# A nanobody against acyl carrier protein

## How the starting design sat

The starting design was a nanobody that laid all three CDR loops against acyl carrier protein from Pseudomonadota. Every structure and every change in binding described here was computed, and none was measured.

Target sequence: MEQVIDKALSDEAIVALLKRAYQFAKPEQADAAGRLTLDSTVESLGIDSLAALEMSGFVEEELDLHFQDDELVAIRSMRDLATLMRKHLDRRH

Starting nanobody: QVQLVESGGGLVQVGGSLRLSCVVSGSIKRLFIMGWYRQAPGKRREMVADIVGDTDTVYAGSVKGRFTISRDNAKKTSYLQMNNVKPEDTGVYYCRLLRRIAYWGQGTQVTVSS

Predicted starting complex, target first:
Amino acid sequence: MEQVIDKALSDEAIVALLKRAYQFAKPEQADAAGRLTLDSTVESLGIDSLAALEMSGFVEEELDLHFQDDELVAIRSMRDLATLMRKHLDRRH
Amino acid sequence: QVQLVESGGGLVQVGGSLRLSCVVSGSIKRLFIMGWYRQAPGKRREMVADIVGDTDTVYAGSVKGRFTISRDNAKKTSYLQMNNVKPEDTGVYYCRLLRRIAYWGQGTQVTVSS
């Protein structure tokens, strides 16, 4: 009862982290980073294969997570990435 | 090996201010997401504030404009400045560091009296 946390991380906190991950991968795109939402797609953010690896690596390093390759290739939006993050955090709680 | 120690709790009058501190110790270099959570008697533990990286802050609606989370990376410390406190702010306040798992402090009691 007392150890139930609704979410490991709120949507707003996840968006804050993803903005930083995007800015890490694309430092020249500060305006786009500021407009990032969970509805932003990989395509609309201009995320190529290198940027995808840099973003996922940023998240993995900051939260000590490890995403499987088949999980990463399925990501089409920031919401998909948020869901994947929560999957790995919730499983450890 | 990671330990979080809260301090600064106590009795505060309605409308008053209180500052909570949380010091992180142990062999951990990445303190990317830190937060403050609280639990009132008979209630679930709820988020009060998170800080992501150095400056990105997230607050529960009930505390926006009254509470401020901050951090000092050199001291491995996060702070919760509580201003204009209300009776509903009474509870045990917990510091959290989120990595692969959540690390929690022991909690510090805050009691708002009228």
């Amino acid at each position: 009862m007392e150890q139930v946390i609704d979410k490991a991380l709120s949507d707003e906190a996840i968006v804050a982290l993803l903005k930083r991950a995007y800015q890490f991968a694309k430092p020249e795109q500060a305006d786009a980073a500021g407009r990032l939402t969970l509805d932003s797609t990989v395509e609309s953010l201009g995320i190529d294969s290198l940027a995808a690896l840099e973003m996922s690596g940023f998240v993995e390093e900051e939260l000590d997570l490890h995403f499987q390759d088949d999980e990463l290739v399925a990501i089409r939006s920031m919401r998909d990435l948020a869901t994947l993050m929560r999957k790995h955090l919730d499983r450890r709680h | 090996q990671v330990q979080l120690v809260e301090s600064g709790g106590g009795l505060v009058q309605v409308g008053g201010s209180l500052r909570l501190s949380c010091v992180v110790s142990g062999s951990i270099k990445r303190l990317f997401i830190m937060g403050w959570y609280r639990q009132a008697p008979g209630k679930r533990r709820e988020m009060v504030a998170d800080i992501v990286g150095d400056t990105d802050t997230v607050y529960a609606g009930s505390v926006k404009g009254r509470f401020t989370i901050s951090r000092d990376n050199a001291k491995k410390t996060s702070y919760l400045q509580m201003n204009n406190v209300k009776p509903e702010d009474t509870g045990v306040y917990y510091c959290r560091l989120l990595r692969r798992i959540a690390y929690w402090g022991q909690g510090t009691q805050v009691t708002v009296s009228s």

Residues are numbered sequentially along each chain, without an antibody numbering scheme.

In CDR1, Arg30 formed salt bridges with the target's Glu61 and Glu62, while Phe32 and Ile33 covered neighbouring, largely hydrophobic surface. CDR2 lay along the target helix running from Glu12 to Arg20. In CDR3, Leu98 rested against the target's Leu9 and Leu89, and Arg96, Arg99 and Arg100 hydrogen-bonded to target backbone. The nanobody's framework reached the target's Ile5 and Asp6.

A script made each design by swapping residues in the best one so far, the parent. Swaps were carried forward only if the design beat that parent.

## CDR2 and CDR3

The first design, Arg96→Ser with Leu98→Ile, was predicted to bind worse than the start. Arg96 had hydrogen-bonded to the backbone of the target's Ala8, which the short serine only grazed. Ile98 kept the target's Leu9 and Leu89 and added Ala8, so the missing bond is a plausible cause, although contacts also shifted in CDR1 and CDR2.

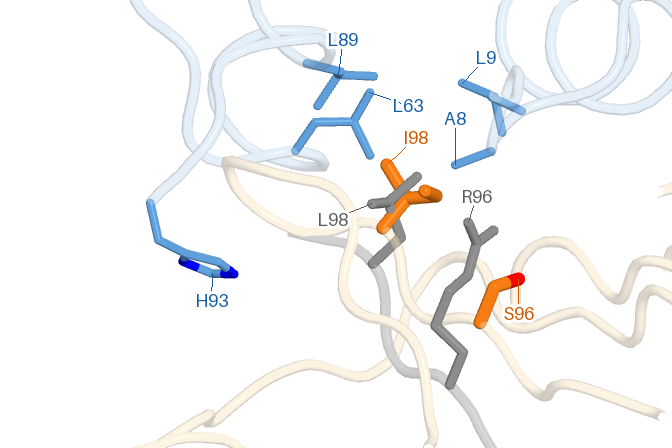
Leu98→Ile and Arg96→Ser near target Ala8, Leu9 and Leu89, with old side chains gray, new ones orange and target residues blue. Each close-up shows one of several predicted models, with close polar atoms joined by dashes; the discussion ignores those that don't recur across predictions.

Asp50→Gln with Arg99→Glu was predicted to diminish binding sharply, and no reliable complex emerged. Asp50 had been marginal, but Arg99 had hydrogen-bonded to the backbone of the target's Glu61 and Glu62. A glutamate side chain cannot donate such bonds and would bring negative charge to an acidic patch.

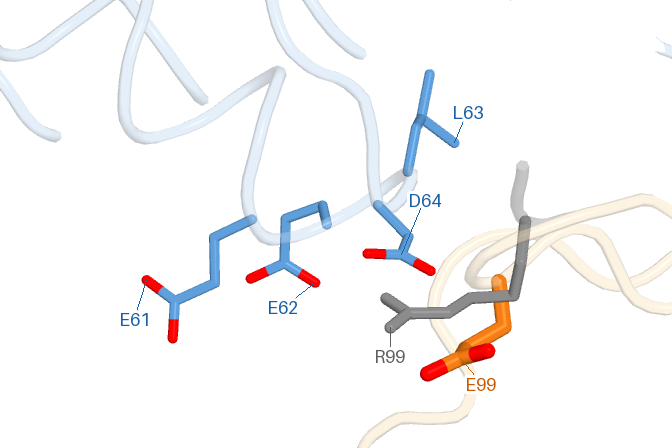
Arg99→Glu, overlaid on the parent's pose, beside target Glu61 to Asp64.

Asp56→Leu with Arg99→Gln also underperformed badly in silico, with its placement unresolved. Leucine could not reproduce Asp56's salt bridge to the target's Arg20, and glutamine lacked arginine's reach and charge. Either loss might have mattered.

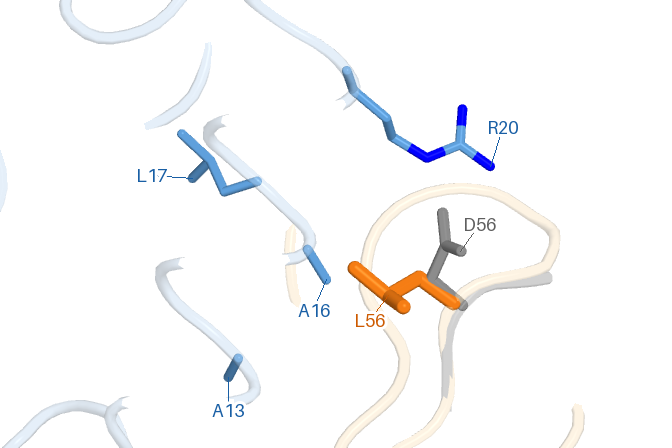
Asp56→Leu, overlaid on the parent's pose, near target Ala16 and Arg20.

Pairing Asp56→Ser with Arg100→Tyr gave a design far inferior by the score. Serine removed the charge facing the target's Arg20, and tyrosine put a rigid ring where Arg100 had lain along the target's Asp64 and Leu65. Without a dependable model, the new contacts remained unknown.

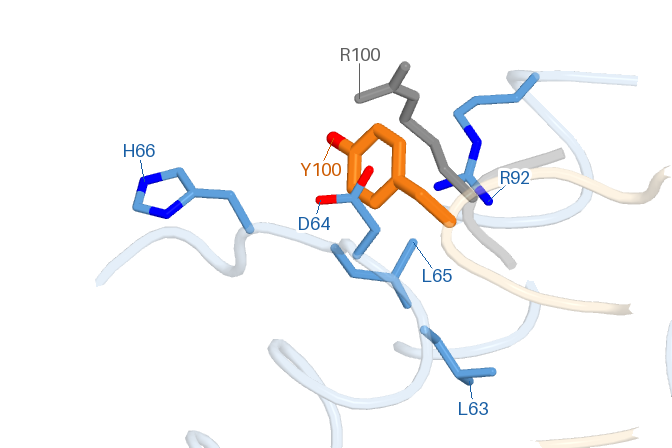
Arg100→Tyr, overlaid on the parent's pose, near target Leu63, Asp64 and Leu65.

Gly53→Ser, Thr55→Gly and Leu98→Arg together were predicted to impair binding severely, leaving no trustworthy arrangement. Thr55 had hydrogen-bonded to the target's Arg20, which glycine has no side chain to do. Arg98 would also have placed a charge against the target's Leu9 and Leu89, probably a costly mismatch.

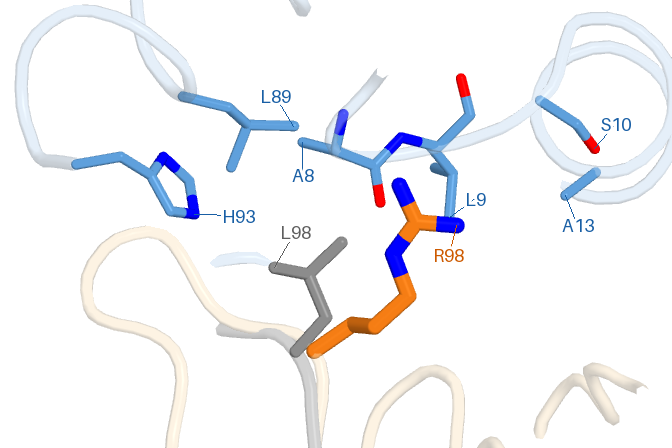
Leu98→Arg, overlaid on the parent's pose, near target Leu9 and Leu89.

With Asp50→Thr, Arg96→Lys and Ile101→Arg, the design was predicted to bind far worse and could not be placed with confidence. Lysine kept the charge, but perhaps not the geometry, of Arg96's bond to the target's Ala8. Arg101 might also have been repelled by the target's Arg92, which the isoleucine had touched.

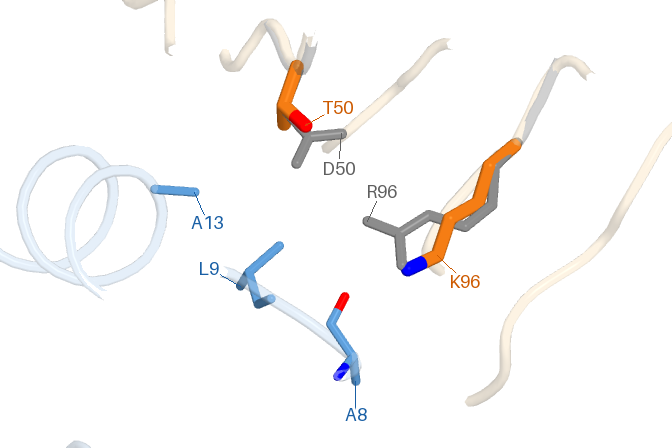
Arg96→Lys and Asp50→Thr, overlaid on the parent's pose, near target Ala8, Leu9 and Ala13.

Asp56→Glu with Leu98→Gly underperformed by a wide margin in silico, again without a convincing complex. Glutamate preserved the charge facing the target's Arg20, whereas glycine removed the whole side chain covering the target's Leu9 and Leu89. The glycine seemed the likelier culprit, but neither swap was tried alone.

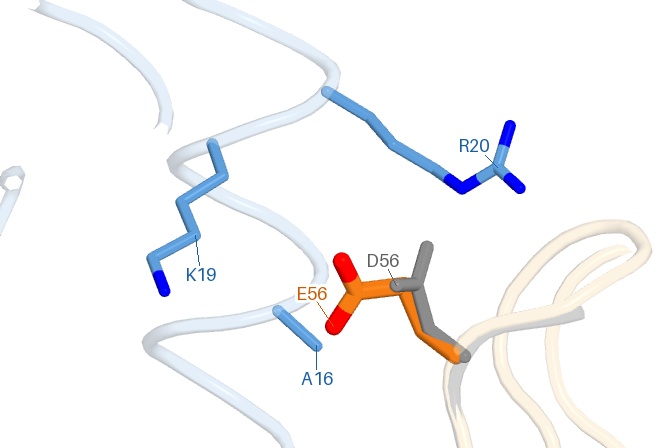
Asp56→Glu, overlaid on the parent's pose, near target Ala16, Lys19 and Arg20.

Gly53→Ser with Arg99→Leu was inferior by the score. Ser53 made fuller contact with the target's Arg20, but Leu99 merely leaned on the target's Asp64, giving up arginine's bonds to the Glu61 and Glu62 backbone. The nanobody's Phe32 also lost much of its contact. The start remained the parent.

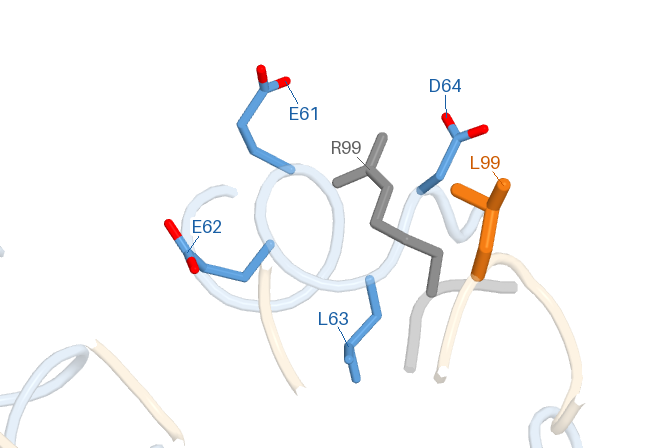
Arg99→Leu beside target Glu61, Glu62, Leu63 and Asp64.

## CDR3 and the target's C-terminal end

Ile101→Thr with Ala102→Ser was predicted to boost binding, and this design became the parent. The old side chains had rested against the target's Arg92 and His93. Now Thr101 met the target's Asp90, while Ser102 hydrogen-bonded to it through both side chain and backbone, as did the backbone of the nanobody's Arg100. Small polar residues plausibly suited that aspartate, though new framework contacts, Tyr37 with target Ile5 and Arg45 with target Val4, may also have helped.

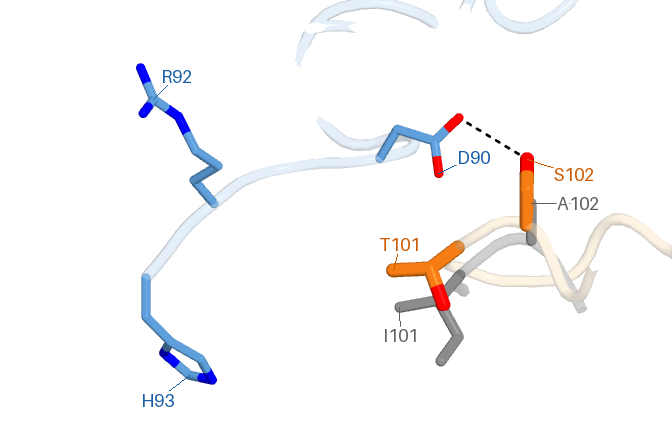
Ile101→Thr and Ala102→Ser near target Asp90, Arg92 and His93.

Against this new parent, Arg30→Lys with Arg99→Gly was predicted to diminish binding greatly. Lys30 kept a salt bridge to the target's Glu62 but lost Glu61. Gly99 only brushed the surface, without arginine's bonds to the target backbone, so both swaps loosened the modelled hold on the same acidic patch.

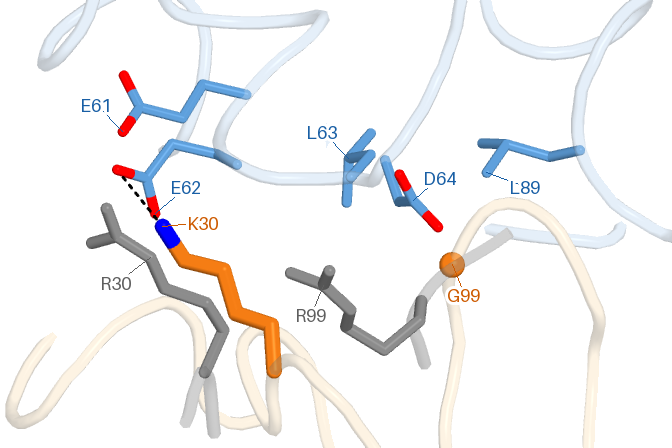
Arg99→Gly and Arg30→Lys near target Glu61 to Asp64.

Leu98→Tyr with Arg100→Glu was predicted to bind worse. Glu100 gained a salt bridge to the target's Arg91, but the main-chain bonds to target Leu63 and Asp90 disappeared. Tyr98 touched the target's Leu9 and no longer Leu89. The new charge pair apparently did not make up for the poorer fit.

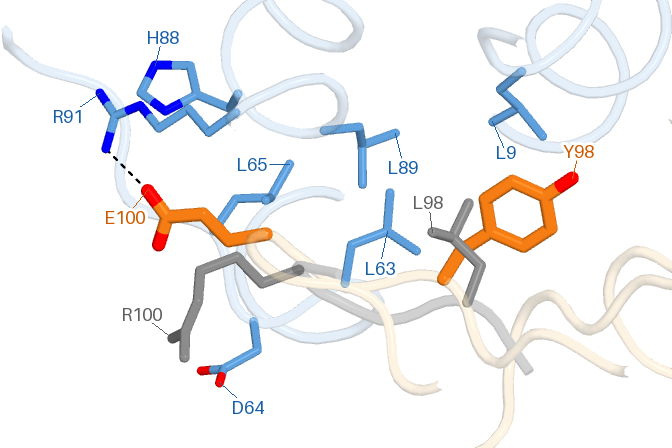
Arg100→Glu and Leu98→Tyr near target Leu9, Leu63, Leu89 and Arg91.

Arg99→Met with Arg100→Asn proved far inferior by the score. Asn100 kept the main-chain bond to the target's Leu63 and hydrogen-bonded to its Asp64, but lost the bond to Asp90. Methionine, long yet unable to donate a side-chain hydrogen bond, hardly met the target, again suggesting that position 99 needed arginine's polar tip.

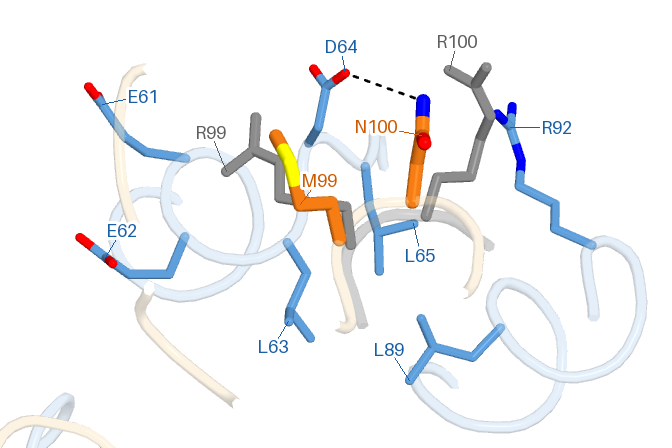
Arg100→Asn and Arg99→Met near target Glu61 to Leu65 and Leu89.

## CDR1 and the neighbouring loops

Arg30→His with Val52→Asp was predicted to impair binding heavily, and no credible pose was found. Histidine, shorter and mostly neutral, was a poor stand-in for Arg30's salt bridges. Asp52 would have pressed a charge onto the target's Ala13, Ala16 and Leu17, a nonpolar patch that valine had covered.

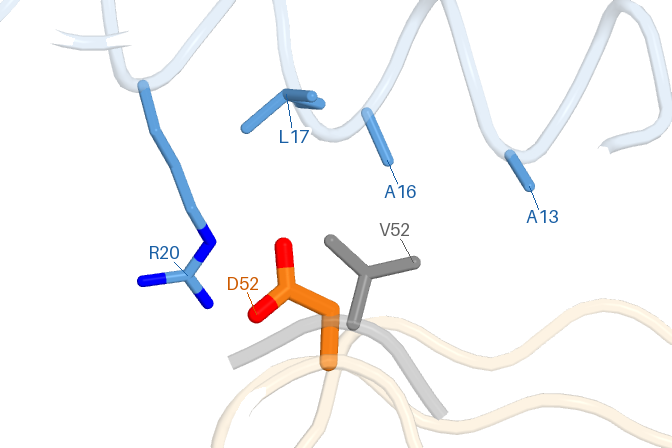
Val52→Asp, overlaid on the parent's pose, near target Ala13, Ala16 and Leu17.

Arg30→Lys with Arg100→Gly outperformed the parent in silico and replaced it. Lys30 touched the target's Glu61 and Glu62, forming a salt bridge only with Glu62. Gly100 kept the main-chain bond to the target's Leu63, and Leu98 gained target Ala8, although the bonds to target Asp90 vanished. Glycine may have let the loop settle more comfortably. Since Lys30 was tolerated here, its earlier partner, Arg99→Gly, probably accounted for that design's decline.

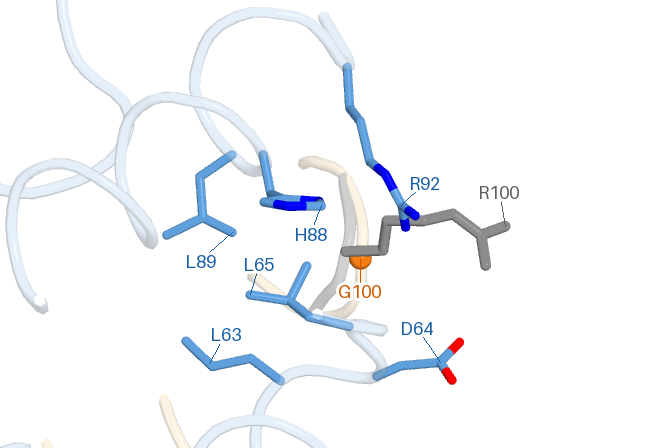
Arg100→Gly near target Leu63, Asp64, Leu65 and Arg92.

Phe32→Thr, Met34→Leu and Thr101→Ile were together predicted to improve binding, and all were carried forward. Phe32 had lain across the target's Leu17, Arg20, Phe58 and Glu62, whereas Thr32 touched only Glu62 and hydrogen-bonded to it. Position 34 had no lasting contact before or after, and Ile101 gave up threonine's hold on the target's Arg92. Even Asp56's salt bridge to target Arg20 disappeared. The new hydrogen bond may have helped, but the contacts did not fully explain the gain.

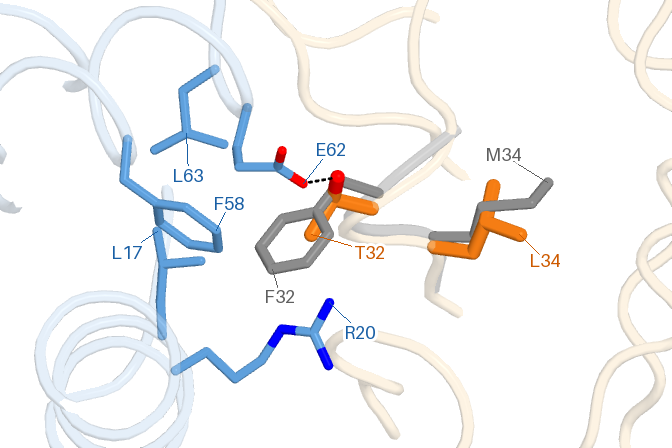
Phe32→Thr and Met34→Leu, with target Leu17, Arg20, Phe58 and Glu62.

From that parent, Lys30→Asn, Val58→His and Arg99→Tyr yielded a design predicted to bind much worse. His58 kept valine's contacts with the target's Glu12 and Ala13. Asn30 traded the salt bridge for a bond to the target's Glu61 backbone, and Tyr99 lay on the surface without arginine's hydrogen bonds. Removing both positive charges from the acidic patch was probably expensive.

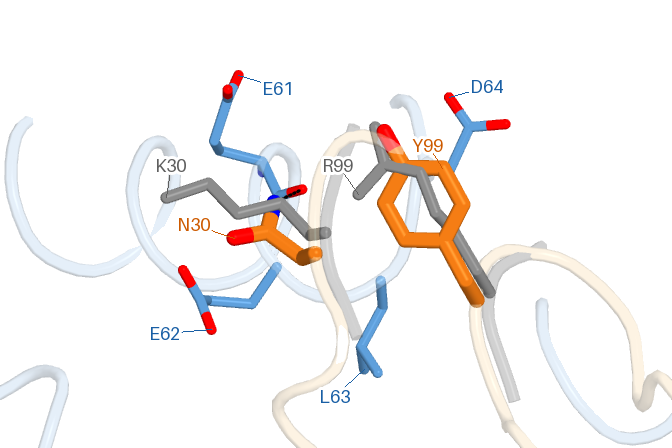
Arg99→Tyr and Lys30→Asn beside target Glu61 to Asp64.

Thr32→Phe, Val58→Phe and Gly100→Arg strongly underperformed in silico. The restored Phe32 and Arg100 recovered their earlier contacts, Asp56 regained target Arg20, and the new phenylalanine at 58 added target Ala16. Yet the hydrogen bond from position 32 to target Glu62 was gone, as was framework Arg45's contact with target Val4 and Ile5. Broader contact in the loops did not ensure a better prediction.

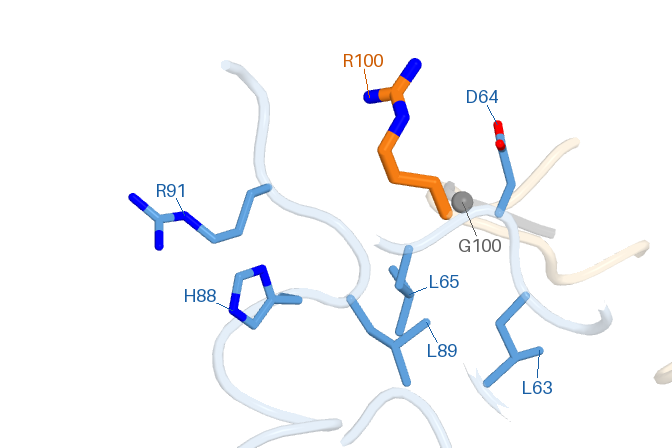
Gly100→Arg near target Leu63, Asp64, Leu65 and Arg91.

Gly53→Ile, Leu98→Ile and Arg99→Asn were predicted to diminish binding substantially. Ile53 reached the target's Leu17, Arg20 and Phe58, but Ile98 lost target Ala8, and Asn99 seemed too short to make arginine's bonds to the target backbone. Framework contacts with target Val4 and Ile5 also fell away, and the parent stayed.

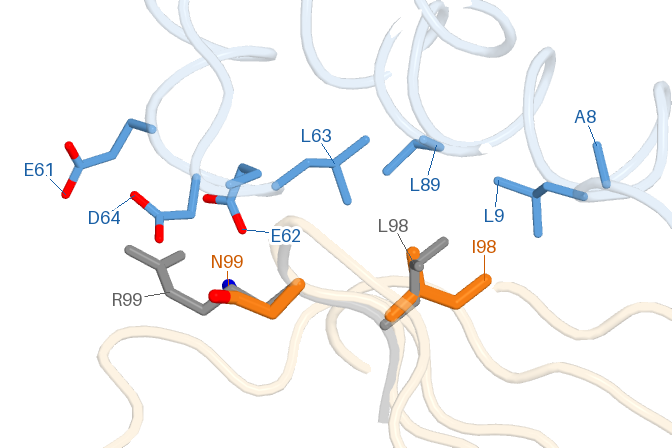
Leu98→Ile and Arg99→Asn near target Ala8, Leu9, Glu61, Glu62 and Leu89.

## What the target wants

The best design overall carried Arg30→Lys, Phe32→Thr, Met34→Leu, Arg100→Gly and Ala102→Ser, with position 101 back at isoleucine. It was predicted to bind far better than the start, through a confidently modelled interface.

Final nanobody: QVQLVESGGGLVQVGGSLRLSCVVSGSIKKLTILGWYRQAPGKRREMVADIVGDTDTVYAGSVKGRFTISRDNAKKTSYLQMNNVKPEDTGVYYCRLLRGISYWGQGTQVTVSS

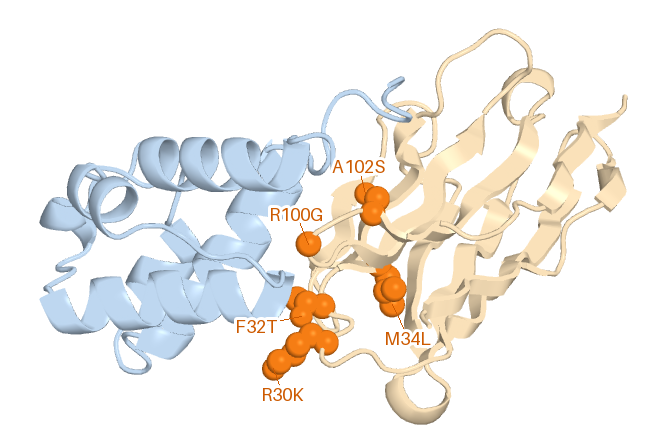
The whole final complex, with the target pale blue, the nanobody pale orange and side chains that differ from the start as orange spheres.

The predictions favored positive charge and hydrogen-bond donors at the target's Glu61 and Glu62, supplied by the nanobody's Lys30, Thr32 and Arg99. Every design that replaced Arg99 fared worse, though each had other swaps too. Beside it, glycine at 100 was enough for the main-chain bond to the target's Leu63.

On the nonpolar surfaces, they favored modest aliphatic side chains: Leu98 and Ile33 around the target's Leu9, Leu63 and Leu89, and Val52 and Val58 along its Glu12 to Leu17 helix. Arg96 bonded to the target's Ala8 backbone, while framework Tyr37, Arg44, Arg45 and Trp104 held the target's Val4 to Asp6. Asp56 was never replaced with benefit, although its salt bridge appeared dispensable, as did the bonds to the target's Asp90.

The predictions argued against charges at nanobody positions 52 and 98, against losing the positive charge at 30 or the arginines at 96 and 99, and against adding bulk merely to touch more of the target.